# Remodelling a helical minibinder against a nucleotide adenylyltransferase

A phenylalanine stood near the middle of the binding site, with a tyrosine, an alanine and a pair of serines nearby and many charged side chains around them. This largely helical surface belonged to a probable nicotinate-nucleotide adenylyltransferase from an Omnitrophica bacterium. Every structure and outcome below came from computer prediction, and none was measured in an experiment.

Target sequence: MKRIGILGGTFNPIHIGHLMIAQAVLEKFNLDKVVFVPACLPPHKSGRGLIAAEHRLRMVRLAVRGNRHLEVSSFEIAKGGKSYSVDTVRYFRRRYPGTKLFFIIGSDHIVKLHTWRDIREVVKMASFVAVYRPGFKTIRSKIRVKSMIIPGVHTSSSDIRRRLVAGKTVKHLIPENVLRYIRKHKLYRLNKT

Starting binder sequence: SRLEELRRKIAKADRRVIRLFEAADRSEDRKKLRKLLKKARKAYKKLEKLEREYDRAAEEEEN

Modelled complex:
């Protein structure tokens, strides 16, 4: 039975932290692949500073290029609007029939996981995997969640965006081809005279 | 029956949604990708409409 991970995120931009999570989950749960799913609109955000979904999709595709275990789905971007996990998991169950699905989340989502739309249906279709940074304690949840700790660099898209605006290097924080794409399309820059 | 017809339409719409997203995910051409994503969104909305119609019809038959 094939085993597929679903890794949602805004990816604004994608960075090495996301790739490290995907690799660790592949190994820990013996997954055949991890599919990155860029969001159209992140929940509860004004869209301020958010690069167009097409750019984010292309950057994610560049980041995973050449790795046969990593794929990208345009489902949430094309669907549009707010992304609900139930819609994404239903789509993946239909696209990959007869597979075991693993829905990968940051540990920060655990506290409110029970409030997710149609969560009772989602847990029948996919196993949740919560990713923790070293030193963080596991969080109790009413929803069954598998836990794992990812050793690695503390990297965030926000830090990367701040560095790009400030003209600081992001070498080794994002894939080289993603950095070339950012420069070619002049992303994450302040307008200056 | 009405429910059986709707099930067949849903299955067909679902296969189209899958094919369009698979094609979009494989596409490297920017214009082709945009066109495919437009078609995929439209197909997905049609699928959602059919699913709502099925749910309504199923409830009517139970009453």
């Amino acid at each position: 039975m094939k085993r597929i991970g679903i890794l949602g995120g805004t990816f604004n931009p994608i960075h090495i932290g996301h790739l490290m999570i995907a690799q660790a989950v592949l190994e820990k749960f013996n997954l055949d692949k991890v599919v990155f799913v860029p969001a159209c609109l992140p929940p509860h955000k004004s869209g301020r500073g958010l690069i167009a979904a097409e750019h984010r999709l292309r950057m994610v595709r560049l980041a995973v290029r050449g790795n046969r275990h990593l794929e990208v789905s345009s489902f949430e971007i094309a669907k549009g609007g707010k992304s609900y996990s139930v819609d994404t998991v239903r789509y993946f169950r239909r696209r990959y029939p007869g597979t075991k699905l693993f829905f990968i989340i940051g540990s920060d989502h655990i506290v409110k996981l029970h409030t997710w739309r149609d969560i009772r249906e989602v847990v029948k279709m996919a196993s949740f995997v919560a990713v923790y940074r070293p030193g963080f304690k596991t969080i109790r949840s009413k929803i069954r969640v598998k836990s794992m700790i990812i050793p690695g660099v503390h990297t965030s898209s926000s830090d990367i965006r701040r560095r790009l605006v400030a003209g600081k290097t992001v070498k080794h924080l994002i894939p080289e081809n993603v950095l070339r794409y950012i420069r070619k399309h002049k992303l994450y820059r302040l307008n200056k005279t | 029956s009405r429910l059986e017809e709707l099930r067949r339409k849903i299955a067909k719409a679902d296969r189209r949604v899958i094919r369009l997203f698979e094609a979009a995910d494989r596409s490297e051409d920017r214009k082709k990708l945009r066109k495919l994503l437009k078609k995929a969104r439209k197909a997905y909305k049609k699928l959602e409409k059919l699913e709502r119609e099925y749910d309504r019809a199923a409830e009517e038959e139970e009453n």

The 63-residue binder consisted of two helices joined by a loop. From the first helix, Phe21 lay against target Ser74, Phe75, Ala78 and Tyr91, while Asp14, Ile18, Glu22 and Asp25 met target Arg94 or Arg95. From the second, Leu37, Arg41 and Tyr44 covered target Ala78, Phe75 and Lys79. Each trial made replacements in the parent sequence, the best design up to that point.

## Trial 1: D25E, E28V and E51V

After D25E, E28V and E51V, the binder showed a large loss in predicted affinity. In the parent, Asp25 had hydrogen-bonded to the backbone and side chain of target Ser74 and paired with Arg95. Binder Glu28, in the loop, and Glu51, in the second helix, had formed salt bridges with target Arg65 and Arg94. Valine could make neither bridge, and glutamate may have been too long for position 25. The variant could not be placed reliably on the target, so these explanations remained inferences.

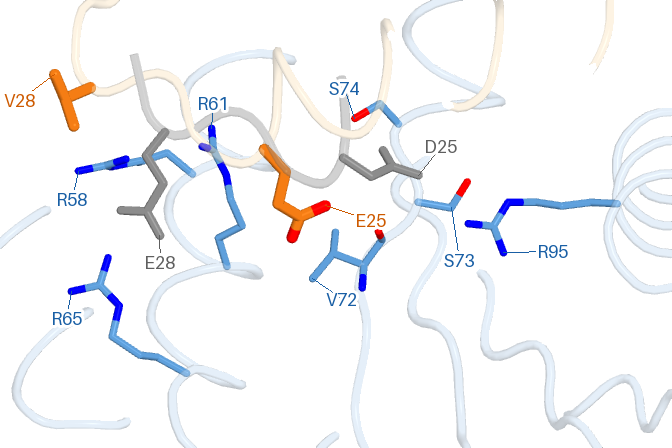
D25E and E28V near target Arg61, Arg65, Ser74 and Arg95, with old side chains gray, new ones orange and target residues blue. The close-ups each come from a single predicted structure, whose polar contacts are dashed; the text follows the consensus of the predictions, so the two can differ.

## Trial 2: I18L, Y44E and E48V

The prediction for I18L, Y44E and E48V was a severe impairment, with no dependable binding geometry. Binder Ile18 had rested against target Arg94 and Arg95, and Tyr44 against Phe75 and Lys79. Leucine changed the branching at the first site, and glutamate removed an aromatic face from the second. Any relief from taking binder Glu48 away from the similarly charged target Asp87 was evidently insufficient.

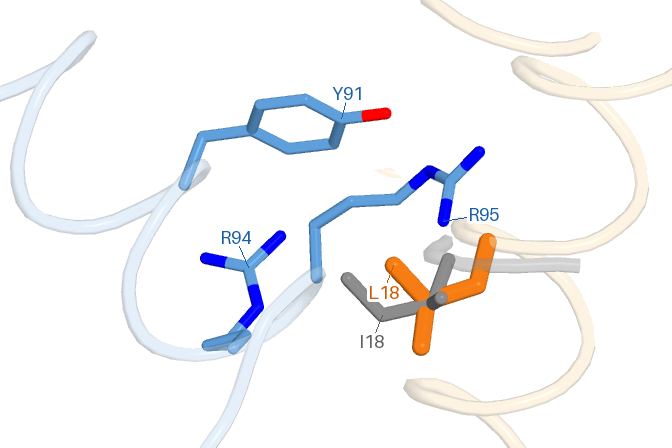
I18L beside target Tyr91, Arg94 and Arg95.

## Trial 3: F21S, L47D and E48Q

When the binder took on F21S, L47D and E48Q, its predicted engagement was preserved. Of the target residues under the old ring, binder Ser21 reached only Tyr91. However, Asp47 formed a salt bridge with target Arg94, and Gln48 removed the negative charge near target Asp87. Binder Ala24, Leu33 and Arg41 also gained contacts, with target Arg61, Leu57 and Ile77 respectively. These gains may have offset the missing ring. The parent was retained.

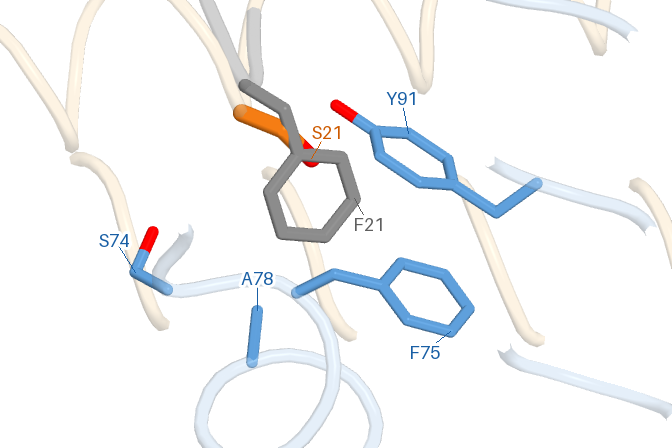
F21S beside target Ser74, Phe75, Ala78 and Tyr91.

## Trial 4: E22L, E28G and R34Y

The combination E22L, E28G and R34Y greatly worsened modelled binding and left the binder's position uncertain. Binder Glu22 had lain along target Arg95, Glu28 had paired with Arg65, and Arg34 with Glu54. All three replacements removed a charge complementary to the target, and glycine may also have loosened the loop.

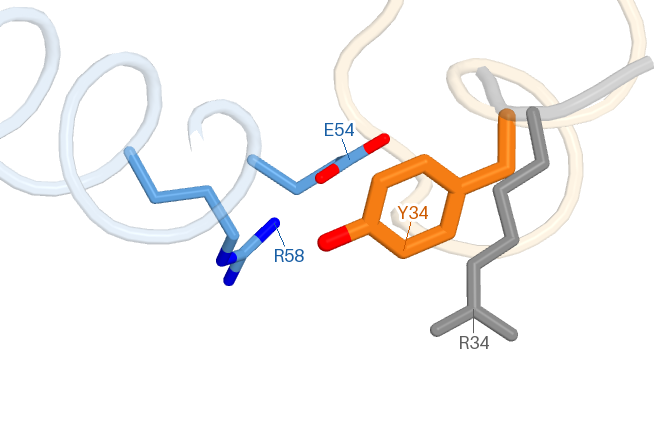
R34Y near target Glu54 and Arg58.

## Trial 5: D25E and L33Y

Relative to the parent sequence, D25E with L33Y was predicted to bind far worse. No reliable complex emerged. Binder Leu33, early in the second helix, had only grazed target Leu57 and Arg61, and tyrosine may have been too bulky there. Alternatively, the extra methylene at position 25 may have pushed the carboxylate out of register with target Ser74.

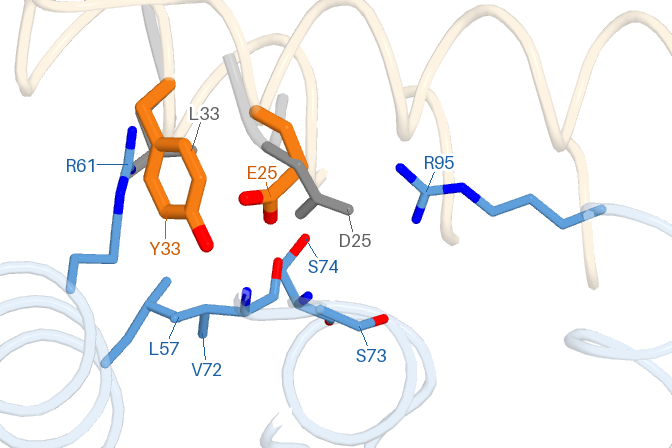
D25E and L33Y, laid onto the parent's pose, near target Leu57, Arg61, Ser74 and Arg95.

## Trial 6: D25Y, R26N and Y44Q

Introduced together, D25Y, R26N and Y44Q badly compromised computed affinity, and the binder found no convincing placement. Binder Arg26 had been only marginally in contact with target Arg61. The likelier causes were the loss of the Asp25 carboxylate from target Ser74 and Arg95, and of the Tyr44 ring from target Phe75.

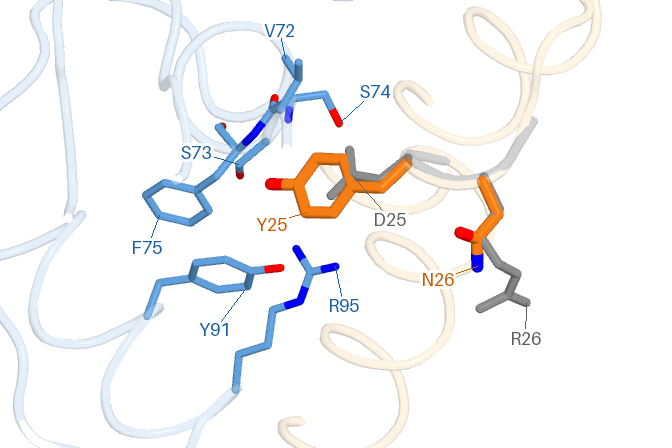
D25Y and R26N, laid onto the parent's pose, near target Ser73, Ser74, Tyr91 and Arg95.

## Trial 7: V17I, I18F and E28L

After V17I, I18F and E28L, predicted affinity fell steeply and the bound arrangement became uncertain. Binder Val17 had made no consistent contact, whereas Ile18 had fitted against target Arg94 and Arg95. Enlarging both may have crowded the first helix, and Leu28 could not pair with target Arg65. Added hydrophobic bulk had not, in this combination, produced a better interface.

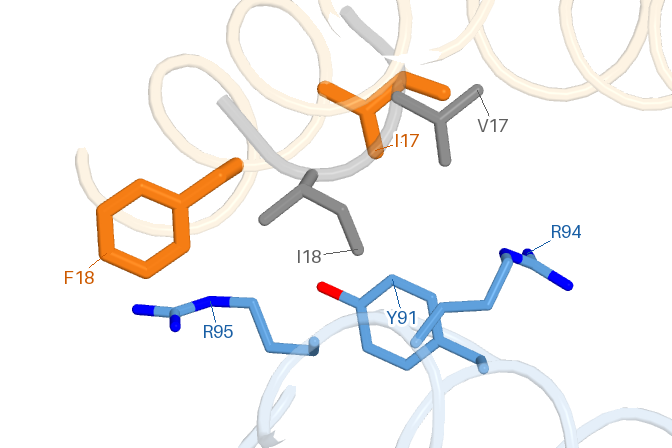
I18F and V17I beside target Tyr91, Arg94 and Arg95.

## Trial 8: E22D and Y44Q

For E22D and Y44Q, the computed verdict was a major impairment, without a trustworthy complex. Aspartate kept the binder's charge near target Arg95 but had less reach and generally suits helices less well. Glutamine could not reproduce the flat surface that binder Tyr44 had offered to target Phe75 and Lys79.

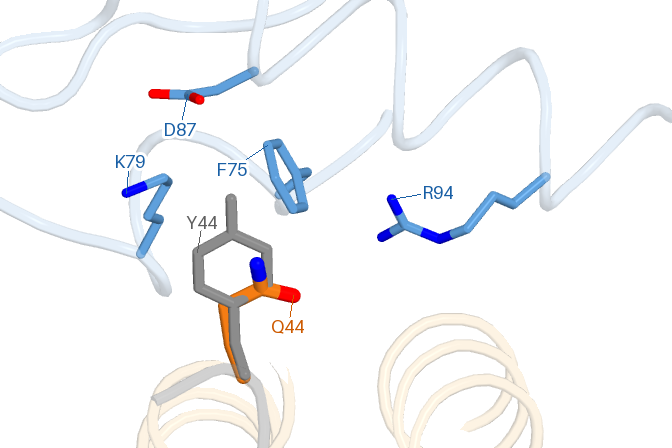
Y44Q near target Phe75, Lys79, Asp87 and Arg94.

## Trial 9: D25G and Y44W

With D25G and Y44W, the binder's modelled engagement was severely impaired, and its location could not be established. Glycine removed the side chain that had bonded to target Ser74 and Arg95. Tryptophan kept an aromatic ring for target Phe75, but a larger one. Either replacement could have been responsible, so the trial did not show whether another aromatic residue would serve.

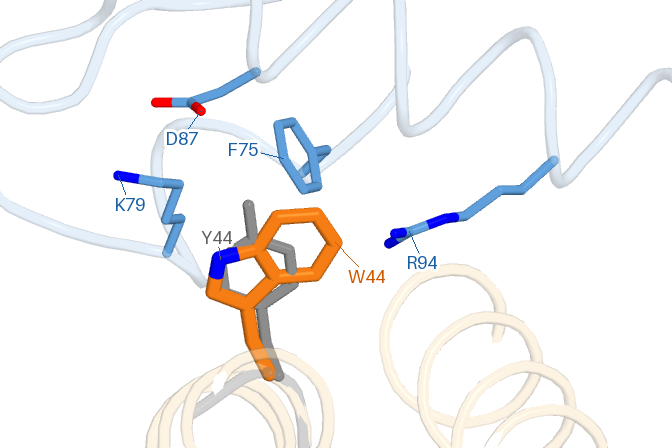
Y44W near target Phe75, Lys79, Asp87 and Arg94.

## Trial 10: L37M

The single replacement L37M improved predicted binding. Leu37, in the binder's second helix, had contacted target Ala78, and methionine reached Ser74 as well. Binder Arg34 also settled against target Glu54. The longer, unbranched side chain probably followed this surface more closely while remaining nonpolar. The variant became the parent sequence.

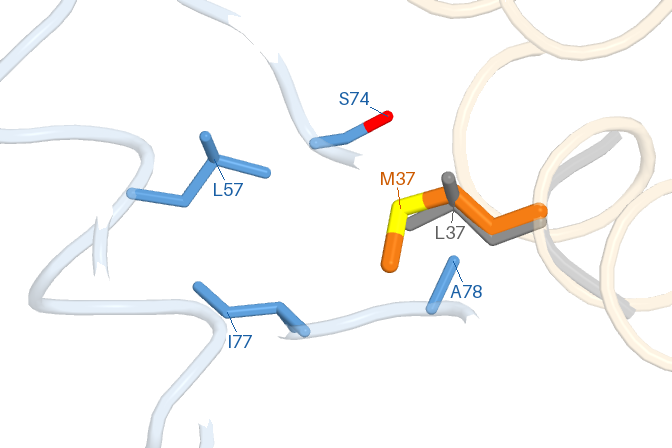
L37M among target Leu57, Ser74, Ile77 and Ala78.

## Trial 11: E22A and E28D

Relative to the new parent, E22A with E28D was expected to bind about equally well. Binder Ala22 lost the salt bridge that glutamate now made with target Arg95, and position 28 stayed at the fringe of the interface. Binder Met37 gained contact with target Ile77 as Phe21 lost it with Ser74. The Glu22 bridge thus appeared dispensable in this setting. Neither replacement was kept.

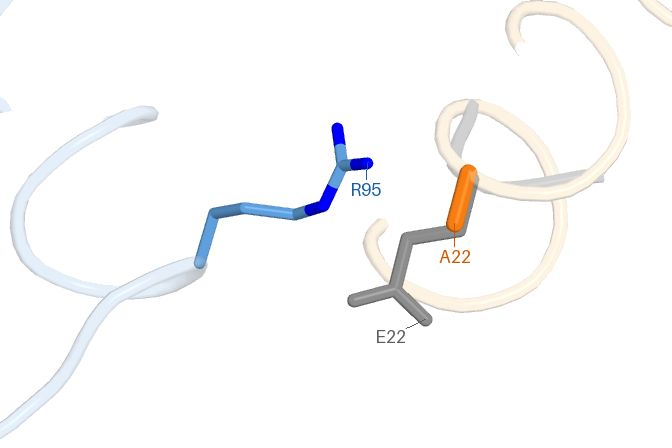
E22A beside target Arg95.

## Trial 12: S27M, L33F and Y44H

Placed in the binder, S27M, L33F and Y44H sharply reduced predicted affinity and gave no well-defined complex. Binder Ser27 had hydrogen-bonded to target Arg61 through its backbone, which methionine could have disturbed by reshaping the loop. Phe33 added bulk near target Leu57, and His44 offered target Phe75 a smaller, more polar ring. Their separate effects could not be resolved.

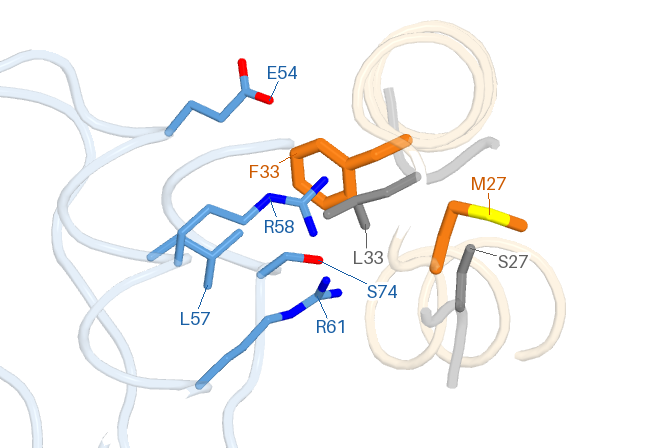
L33F and S27M near target Glu54, Leu57, Arg58, Arg61 and Ser74.

## Trial 13: E48Q and D55E

After E48Q and D55E, the binder showed a gain in predicted affinity. Neither position, both in the second helix, contacted the target consistently before or after, so the contacts did not explain the result. Glutamine may have eased repulsion from target Asp87, which Glu48 had approached in the starting design, and glutamate generally favors a helix more than aspartate does. Both replacements entered the parent sequence.

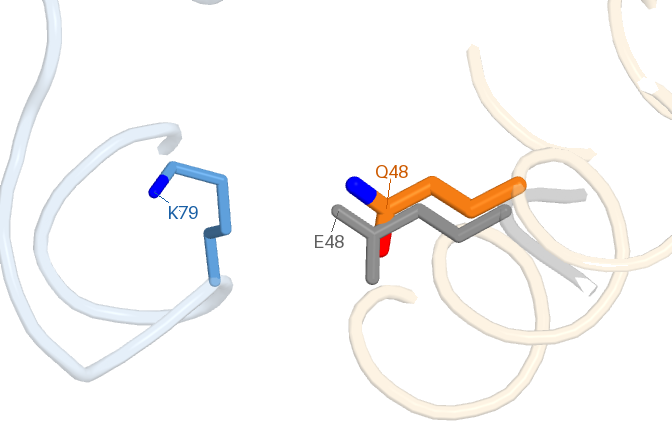
E48Q near target Lys79.

## Trial 14: D14S

D14S amounted to a probable wash in modelled binding. Asp14, in the binder's first helix, had lain against target Arg94 and formed a salt bridge with it, whereas serine only brushed it. Binder Glu51 had also paired with that arginine, which may have made the bridge redundant. The parent was unchanged.

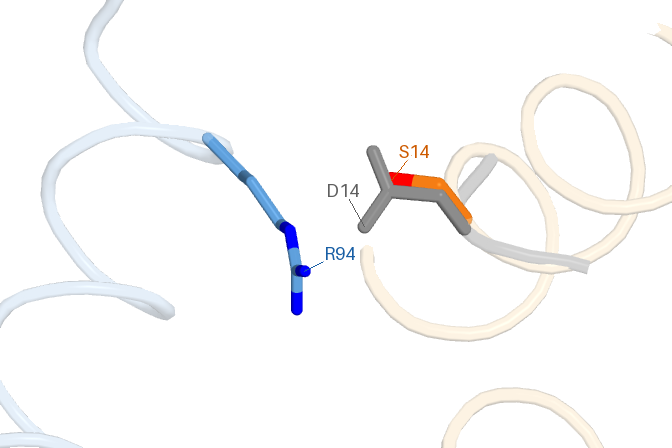
D14S beside target Arg94.

## Trial 15: R30S

When the binder took on R30S, its predicted engagement held steady. Arg30, at the start of the second helix, had made only glancing contact with target Glu54. Serine accepted a hydrogen bond from target Arg58, but binder Arg41 lost one to the backbone of target Lys79. The two effects may have cancelled, and the replacement was not adopted in this trial.

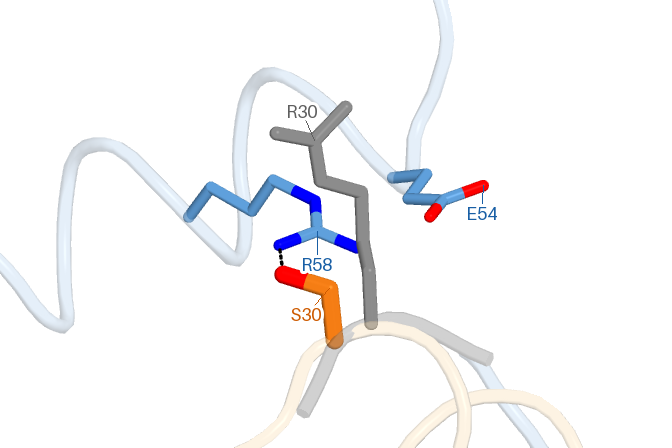
R30S near target Glu54 and Arg58.

## Trial 16: D14S, R30S and E51D

Together, D14S, R30S and E51D improved computed binding. Binder Ser14 again gave up the bridge to target Arg94, and Ser30 again bonded to target Arg58. The shorter Asp51 retained its bridge to Arg94, and binder Leu47 now rested against that arginine. Since each serine had been neutral alone, the gain suggested a role for E51D or for cooperation among the replacements, but E51D was never tested separately. All three were carried forward.

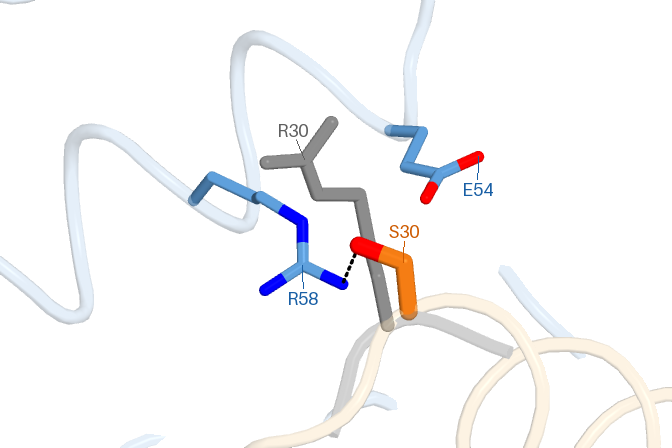
R30S near target Glu54 and Arg58.

## Trial 17: S14D, R41T and L47M

Relative to the parent sequence, S14D with R41T and L47M was predicted to bind much worse. Binder Asp14 recovered its bridge to target Arg94, but Asp51 lost its own, and Met47 only skimmed that arginine. Binder Thr41 hydrogen-bonded to the backbone of target Ala78 but no longer reached Lys79. Binder Ile18 and Met37 gained contacts, while Val17 and Arg34 lost packing against target Tyr91 and Glu54. The second helix may have become less well seated, a cost the new contacts did not repay. The parent was retained.

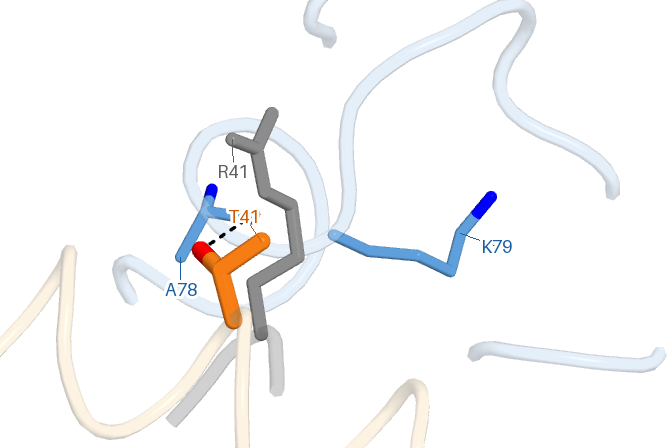
R41T beside target Ala78 and Lys79.

## The final design

The best design was that of trial 16, carrying D14S, R30S, L37M, E48Q, E51D and D55E. It had a confidently modelled interface and was predicted to bind far better than the starting sequence.

Final binder sequence: SRLEELRRKIAKASRRVIRLFEAADRSEDSKKLRKLMKKARKAYKKLQKLDREYERAAEEEEN

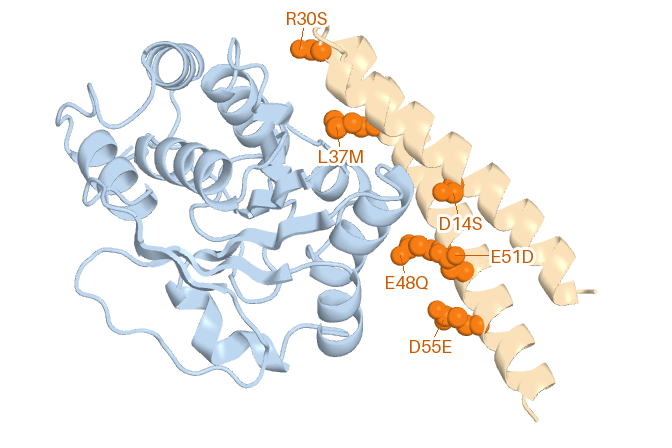
The final complex, with the target pale blue, the binder pale orange and side chains that differ from the start as orange spheres.

## What the target wanted from a binder

The predictions favored nonpolar cover over the middle of the site. Methionine at binder position 37, against target Ser74 and Ala78, was the only replacement shown to help by itself. Val17 and Ile18 covered target Tyr91, Arg94 and Arg95, and the long Arg41 spanned target Ala78 and Lys79. Phe21 made broad contact, although its loss was tolerated alongside other replacements.

They also favored keeping binder Asp25, for target Ser74 and Arg95, and Tyr44, for target Phe75 and Lys79. Every variant that altered either was predicted to bind far worse, though each carried other replacements too.

At the edges, the preferred arrangement set binder Asp51 and Leu47 against target Arg94, Arg34 against Glu54, and Ser30 and the loop backbone against Arg58 and Arg61. It also included a neutral Gln48 together with Glu55. The salt bridges from binder positions 14 and 22 appeared optional. The combinations to avoid, as modelled, were those that put aromatic bulk at binder position 18 or 33, stripped several complementary charges at once, or shortened Arg41 while rearranging the contacts around target Arg94.